Researcher: A helical proline sits beside an isoleucine-rich strand at this site on the Asp23/Gls24 family envelope stress response protein from an Oscillospiraceae bacterium.

The target: MNGYYDNDESVGKVKISSDVIASIAENATMEIEGVDSVSTANIGIKGMLTKAKYKKPVKIEINDEMAKIEISIVVDQKARIPDLANAIQLNIKNAIQNMTGLTVLGVDVIIAGISPTNGKQK

The starting 87-residue minibinder: SNLDEVFEIEMKIKSPDEEGPRELEIKVYTKNKKQRKEAKKFIKRLIKNVKELKGKASYVYKESEDELVLDIYFKNQEALDKFFKLQ

Structure prediction before any mutation:
């Protein structure tokens, strides 16, 4: 049983947009130490930033209340990437499932760049 | 110049199934033949490291995007962790 995409009187349900789901994913990702930003930009070189092409850092695919998520991040130079990816995958899955009721089938993490040691610690 | 030989990479760490393989996708973006030559050397070195960890690897060159896509599969998380330590 799917709800409708608005919350007017005829349907009685609120449908969560992909933009809201993307925001949940971004916020959950930024909670994890070692993440510098949610971005498709490569680090350290102006040309790499302009080459990163304009595209959204979070892609969401939803079928039958099941979601697949792809998120692109820039990480700290000192990040332990496999541990970071696992933490992000788990935190996004939990946040989205708790807040939306969707089943998250998977979260793919793209490391788009590595920043200098200017991470969230400030 | 030396900067003309520098290529860009993007790494995707796929969400594993519970008992499934750990999958890693590495895309290498090149702008010219010099970068492509260096990217192939880089990819061959990665494949050697993957094989030493008993993983599986393959790659394809996508001419229209001038990119090389390397797919890597490890039996478990421990092998993936060791792969990152070699880098």
């Amino acid at each position: 049983m799917n709800g409708y995409y608005d919350n007017d009187e005829s349907v009685g349900k609120v449908k969560i947009s992909s933009d809201v789901i993307a925001s949940i994913a971004e916020n959950a990702t930024m909670e994890i130490e070692g993440v510098d930003s949610v971005s498709t930009a490569n680090i350290g070189i102006k040309g790499m930033l302009t080459k990163a092409k304009y595209k959204k850092p979070v892609k969401i695919e939803i079928n039958d209340e099941m979601a697949k998520i792809e998120i692109s991040i820039v990480v700290d130079q000192k990040a332990r990437i496999p541990d970071l990816a696992n933490a992000i995958q788990l935190n996004i899955k939990n946040a989205i499932q708790n807040m939306t009721g969707l089943t998250v089938l998977g979260v793919d993490v793209i490391i788009a760049g590595i920043s200098p040691t200017n991470g969230k610690q400030k | 110049s030396n900067l003309d030989e520098v290529f860009e990479i993007e790494m995707k760490i796929k969400s594993p199934d519970e008992e499934g393989p750990r999958e890693l996708e590495i895309k290498v973006y090149t702008k010219n033949k010099k970068q492509r030559k260096e990217a192939k050397k880089f990819i061959k070195r990665l494949i050697k490291n993957v094989k030493e960890l008993k993983g599986k690897a393959s790659y394809v060159y996508k001419e229209s995007e001038d990119e090389l896509v390397l797919d890597i599969y490890f039996k478990n998380q421990e092998a993936l962790d060791k792969f990152f330590k070699l880098q």

Modeller: All structures and binding effects here are predicted; no binder has been made or tested. The binder's first strand pairs with target V109 and I111, while its second helix meets target I81 and P82. Substitutions always refer to the binder.

Researcher: First-strand E8 grazes target N42, G47 and M48; loop residue S15 hydrogen-bonds to target V107 and D108. Is E8V+S15W a gain-of-affinity change?

Modeller: No, it reduces predicted affinity. V8 stays peripheral, W15 rests against target Q89 without either bond, and the binder shifts. Tryptophan may be too bulky there.

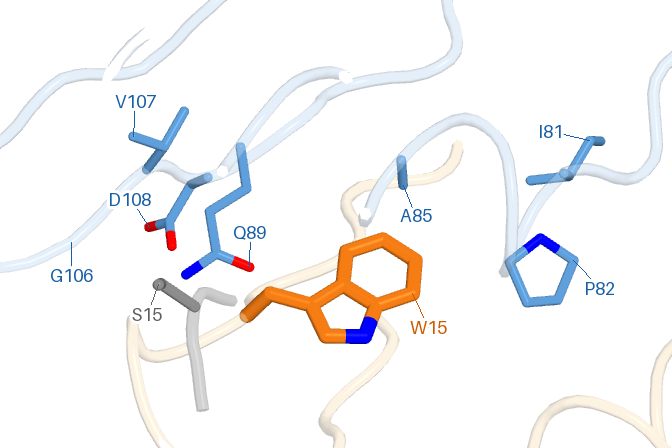
S15W near target Q89, V107 and D108, with the old side chain gray, the new orange and target residues blue. Each close-up shows one of several predicted models, with close polar atoms joined by dashes; the text follows the consensus of the predictions, so the two can differ.

Researcher: Loop residue K14 contacts target D108, and helical F84 covers target I81 and P82. Say we engineer in K14Q+F84L. Gain, loss, or no real change?

Modeller: A large predicted loss. The binder cannot be placed reliably, so contacts offer no explanation.

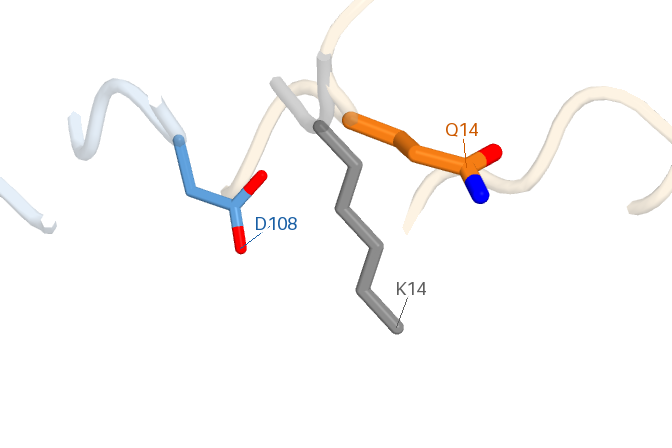
K14Q beside target D108.

Researcher: Strand residue M11 pairs with target I111, and S15 bonds to target V107 and D108. Does M11F+S15Q retain less affinity than the current lead?

Modeller: Yes, it is predicted to retain less. Those contacts persist and Q15 also reaches target Q89, leaving the drop unexplained.

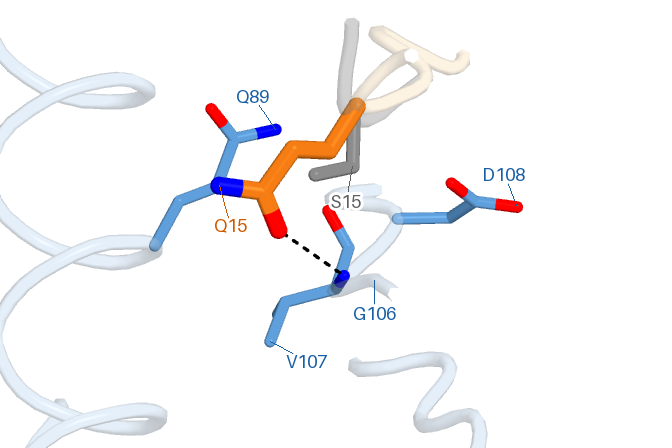
S15Q with target Q89, G106, V107 and D108.

Researcher: Strand residue K12 forms a salt bridge with target E70. Changing it alongside E8, M11 and F84, how does E8I+M11Y+K12H+F84Y stack up?

Modeller: Far behind in predicted binding. The binder moves, I8 meets target I45, and Y11 keeps its pairing. H12 loses the bridge and Y84 loses target I81, both plausible costs.

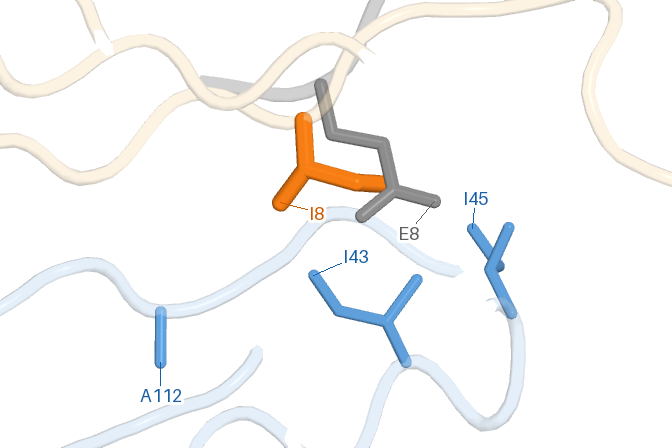
E8I near target I43, I45 and A112, with the old binder overlaid on the new pose.

Researcher: Binder loop residues L3 and K31 make no lasting target contact. Does L3F+K31A leave affinity intact?

Modeller: Predicted affinity actually increases, making this the current lead. Neither new residue steadily touches the target, so contacts don't explain the gain.

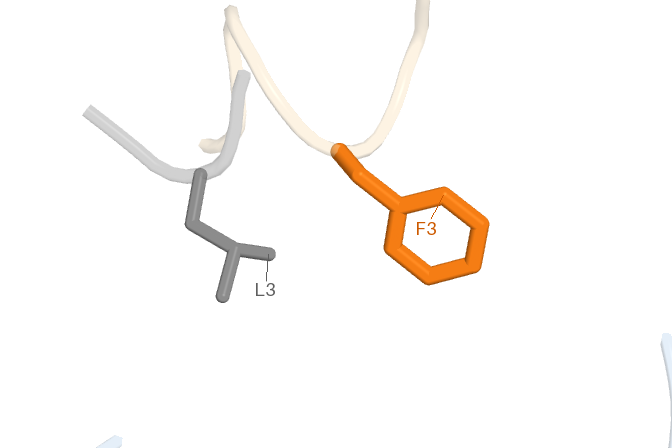
L3F, with the old binder overlaid on the new pose and no target residue nearby.

Researcher: K14 leans on target D108, and S15 on target G106 and V107. Is K14S+S15T a gain-of-affinity change?

Modeller: No, modelled affinity falls. S14 hydrogen-bonds to target D108, but T15 only skims the surface, suggesting that together they loosen the loop.

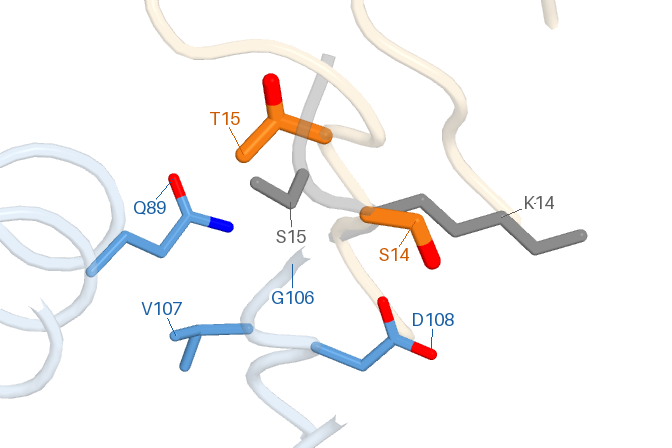
S15T and K14S with target Q89, G106, V107 and D108.

Researcher: First-strand I13 touches target A85, and second-strand Y29 touches target L49. Say we introduce I13L+Y29F. Gain, loss, or no real change?

Modeller: A predicted gain, and this becomes the current lead. L13 keeps its backbone bonds and adds target I81 and I111, while F29 merely brushes target K53. Leucine may fill this hydrophobic patch better, though neither substitution is isolated.

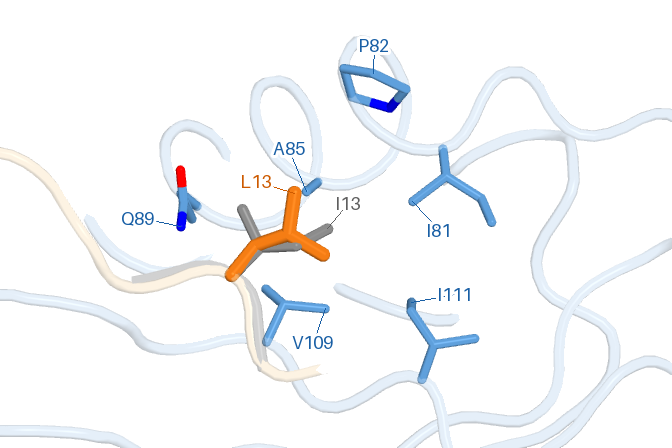
I13L among target I81, A85, V109 and I111.

Researcher: Strand residue E10 lies against target I110, and K12 bridges to target E70. Does E10A+K12M retain less affinity than the current lead?

Modeller: Yes, less by prediction. A10 loses I110, and M12 keeps lysine's packing without its salt bridge. Either missing interaction could matter.

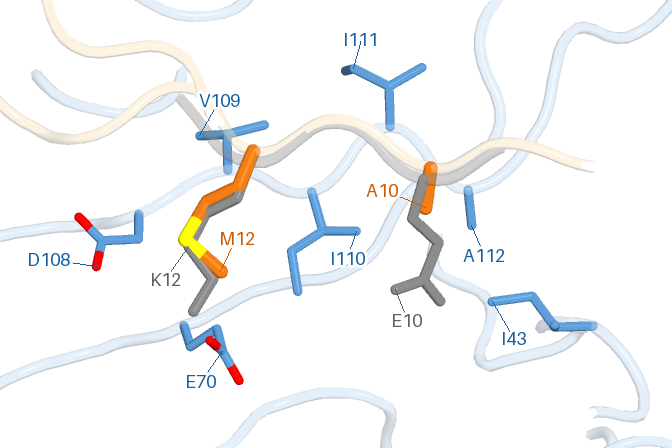
K12M and E10A near target E70, D108 and I110.

Researcher: F29 brushes target K53. On the binder's second helix, Q77 bonds to target N86, D81 sits near like-charged target D83, and F84 covers target I81 and P82. How does F29S+Q77I+D81T+F84L compare?

Modeller: Far behind in computed binding, with no dependable placement. Lost helix contacts may outweigh any relief of charge repulsion.

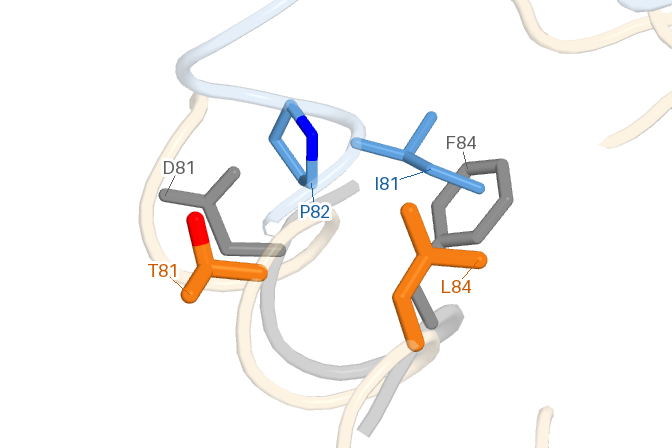
F84L and D81T with target I81 and P82.

Researcher: First-helix Q35 has no steady partner, unlike F84 on target I81 and P82. Does Q35W+F84L leave affinity intact?

Modeller: No, predicted affinity drops sharply. The binder repositions and W35 reaches target P116, but L84 and L13 both lose target I81. The new contacts apparently cannot compensate.

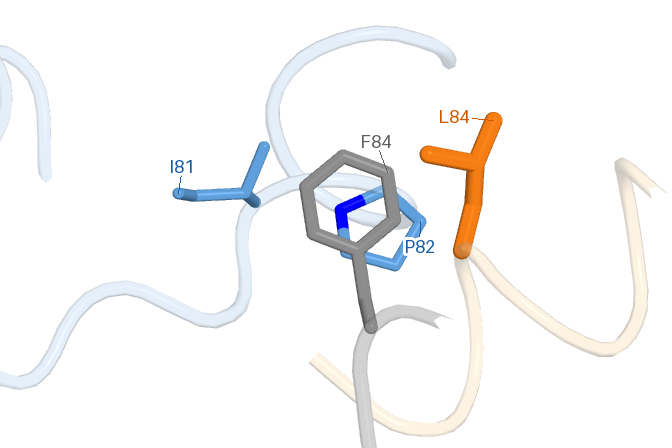
F84L beside target I81 and P82.

Researcher: With K14 on target D108 and F84 on that same helical patch, is K14I+F84I a gain-of-affinity change?

Modeller: No, it greatly reduces predicted affinity. Both isoleucines keep those partners, but the binder shifts, breaking hydrogen bonds to target Q89 and V107. Hydrophobicity alone seems insufficient to seat it.

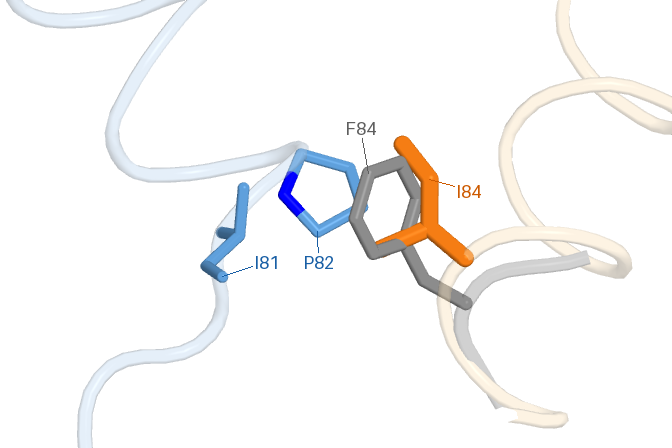
F84I beside target I81 and P82.

Researcher: Strand residue I9 skims target I111 and A112; E10, F29 and F84 meet target I110, K53 and the helical patch, respectively. Say we introduce I9H+E10D+F29Q+F84K. Gain, loss, or no real change?

Modeller: A large computed loss, without a trustworthy binding arrangement. Making three hydrophobic positions polar could disturb either fold or interface.

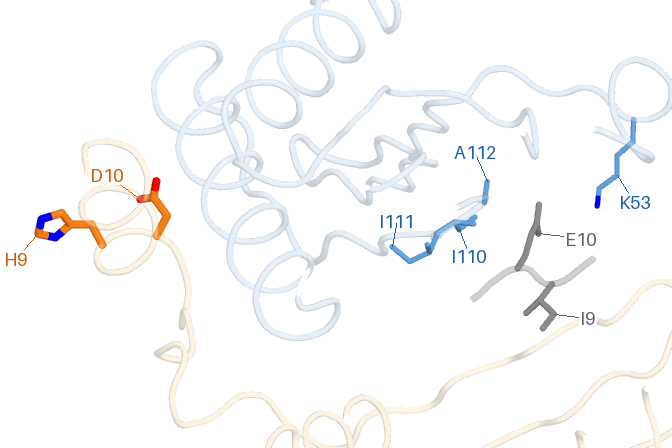
E10D and I9H near target I110, I111 and A112, with the variant overlaid on the earlier pose.

Researcher: S15 bonds to target V107 and D108, and Q77 to target N86. Does S15T+Q77F retain less affinity than the current lead?

Modeller: Yes, far less is predicted. The binder shifts, with F77 against target P82 and T15 against target Q89. Bonds to target N86, D108 and Q89 disappear, which probably contributes.

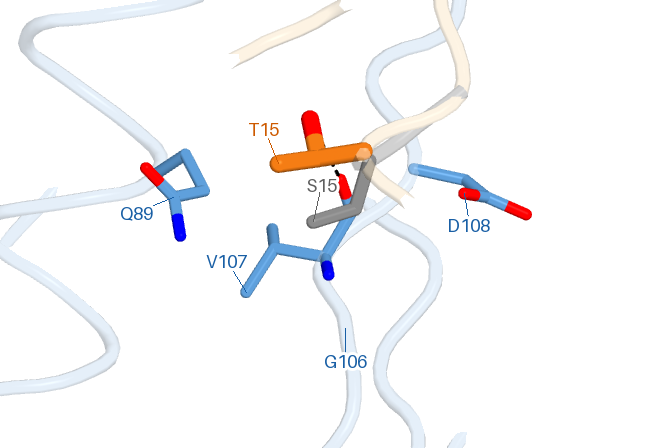
S15T with target Q89, G106, V107 and D108.

Researcher: E8 grazes target N42, E10 contacts target I110, K12 bridges to target E70, and L13 nestles among target I81, A85 and I111. How does E8Q+E10I+K12H+L13T stack up?

Modeller: Far behind in modelled binding, with no reliable pose. Giving up both lysine's charge and leucine's hydrophobic bulk may undermine the strand's grip.

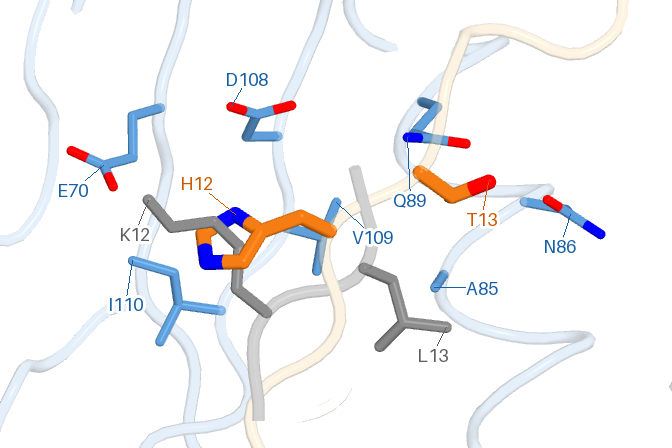
L13T and K12H near target E70, A85, V109 and I110.

Researcher: Binder loop residues N2 and S64 lack steady partners, E8 grazes target N42, and M11 pairs with target I111. Does N2L+E8N+M11L+S64G leave affinity intact?

Modeller: Predicted affinity actually rises, and this becomes the current lead. L11 adds target I81, and binder F3 now settles on target I111, G113 and I114. L2, N8 and G64 make little or no contact. Broader hydrophobic packing probably helps, but no single substitution can take credit.

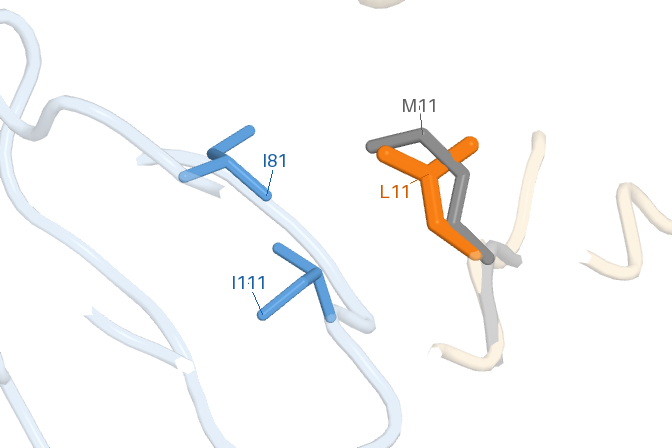
M11L with target I81 and I111.

Researcher: S15 bonds to target V107 and D108, while fourth-strand L68 has no stable target contact. Is S15T+L68Y a gain-of-affinity change?

Modeller: No, predicted affinity is about unchanged, so the current lead stays. T15 bonds to both partners and Y68 gains none. Threonine seems tolerable when those bonds survive.

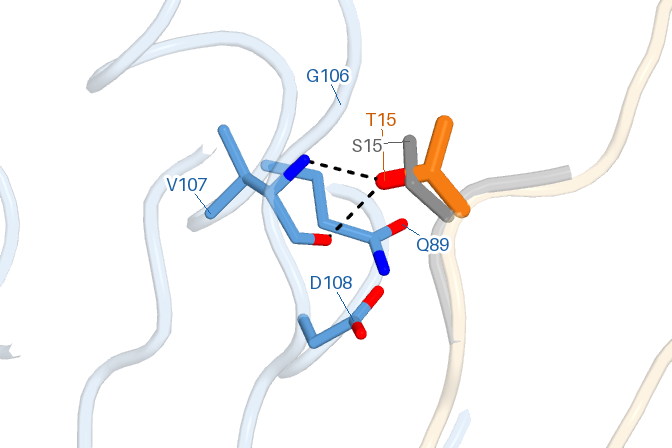
S15T beside target G106, V107 and D108.

Researcher: L13 contacts target I81 and A85, and loop residue P16 skims target Q89. Say we introduce L13I+P16H. Gain, loss, or no real change?

Modeller: No real predicted change, so neither is kept. I13 loses target I81 while H16 hydrogen-bonds to target N86, possibly an even trade.

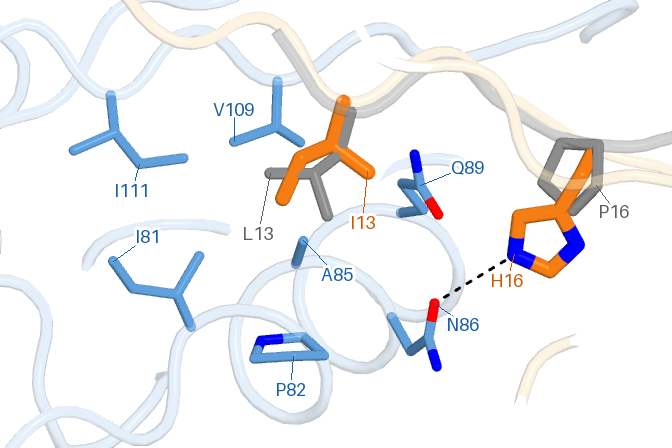
L13I and P16H near target I81, A85, N86 and Q89.

Researcher: Which design is best overall?

Modeller: The one combining L3F+K31A, I13L+Y29F and N2L+E8N+M11L+S64G. It is predicted to bind far better than the start, with a confidently modelled interface.

Its sequence: SLFDEVFNIELKLKSPDEEGPRELEIKVFTANKKQRKEAKKFIKRLIKNVKELKGKASYVYKEGEDELVLDIYFKNQEALDKFFKLQ

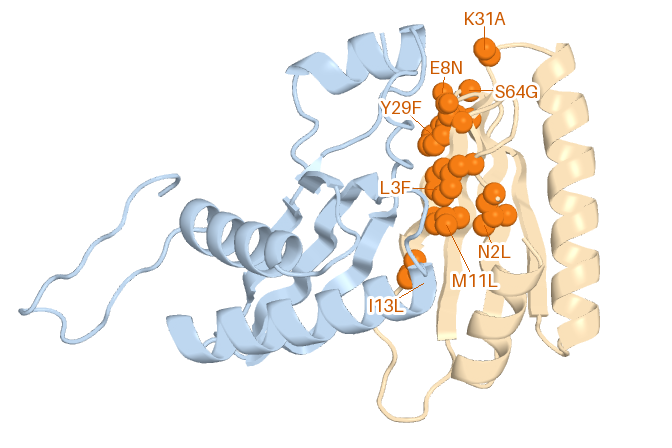
The final complex, with the target pale blue, the binder pale orange and side chains differing from the start as orange spheres.

Researcher: What does this target want from a binder?

Modeller: The predictions favor a strand paired with target V109 and I111, with binder L11 and L13 reaching target I81 and binder F3 extending the hydrophobic cover. On the strand's other face, they favor E10 against target I110 and positively charged K12 opposite target E70. Binder position 15 suits a small residue that preserves the bonds to target V107 and D108. On the second helix, they favor polar Q77 by target N86 and aromatic F84 over target I81 and P82.

They argue against bulk at binder position 15, removing the charge at 12, or replacing F84, since every variant lacking that phenylalanine fares far worse. These substitutions always come with others, so each preference remains an inference.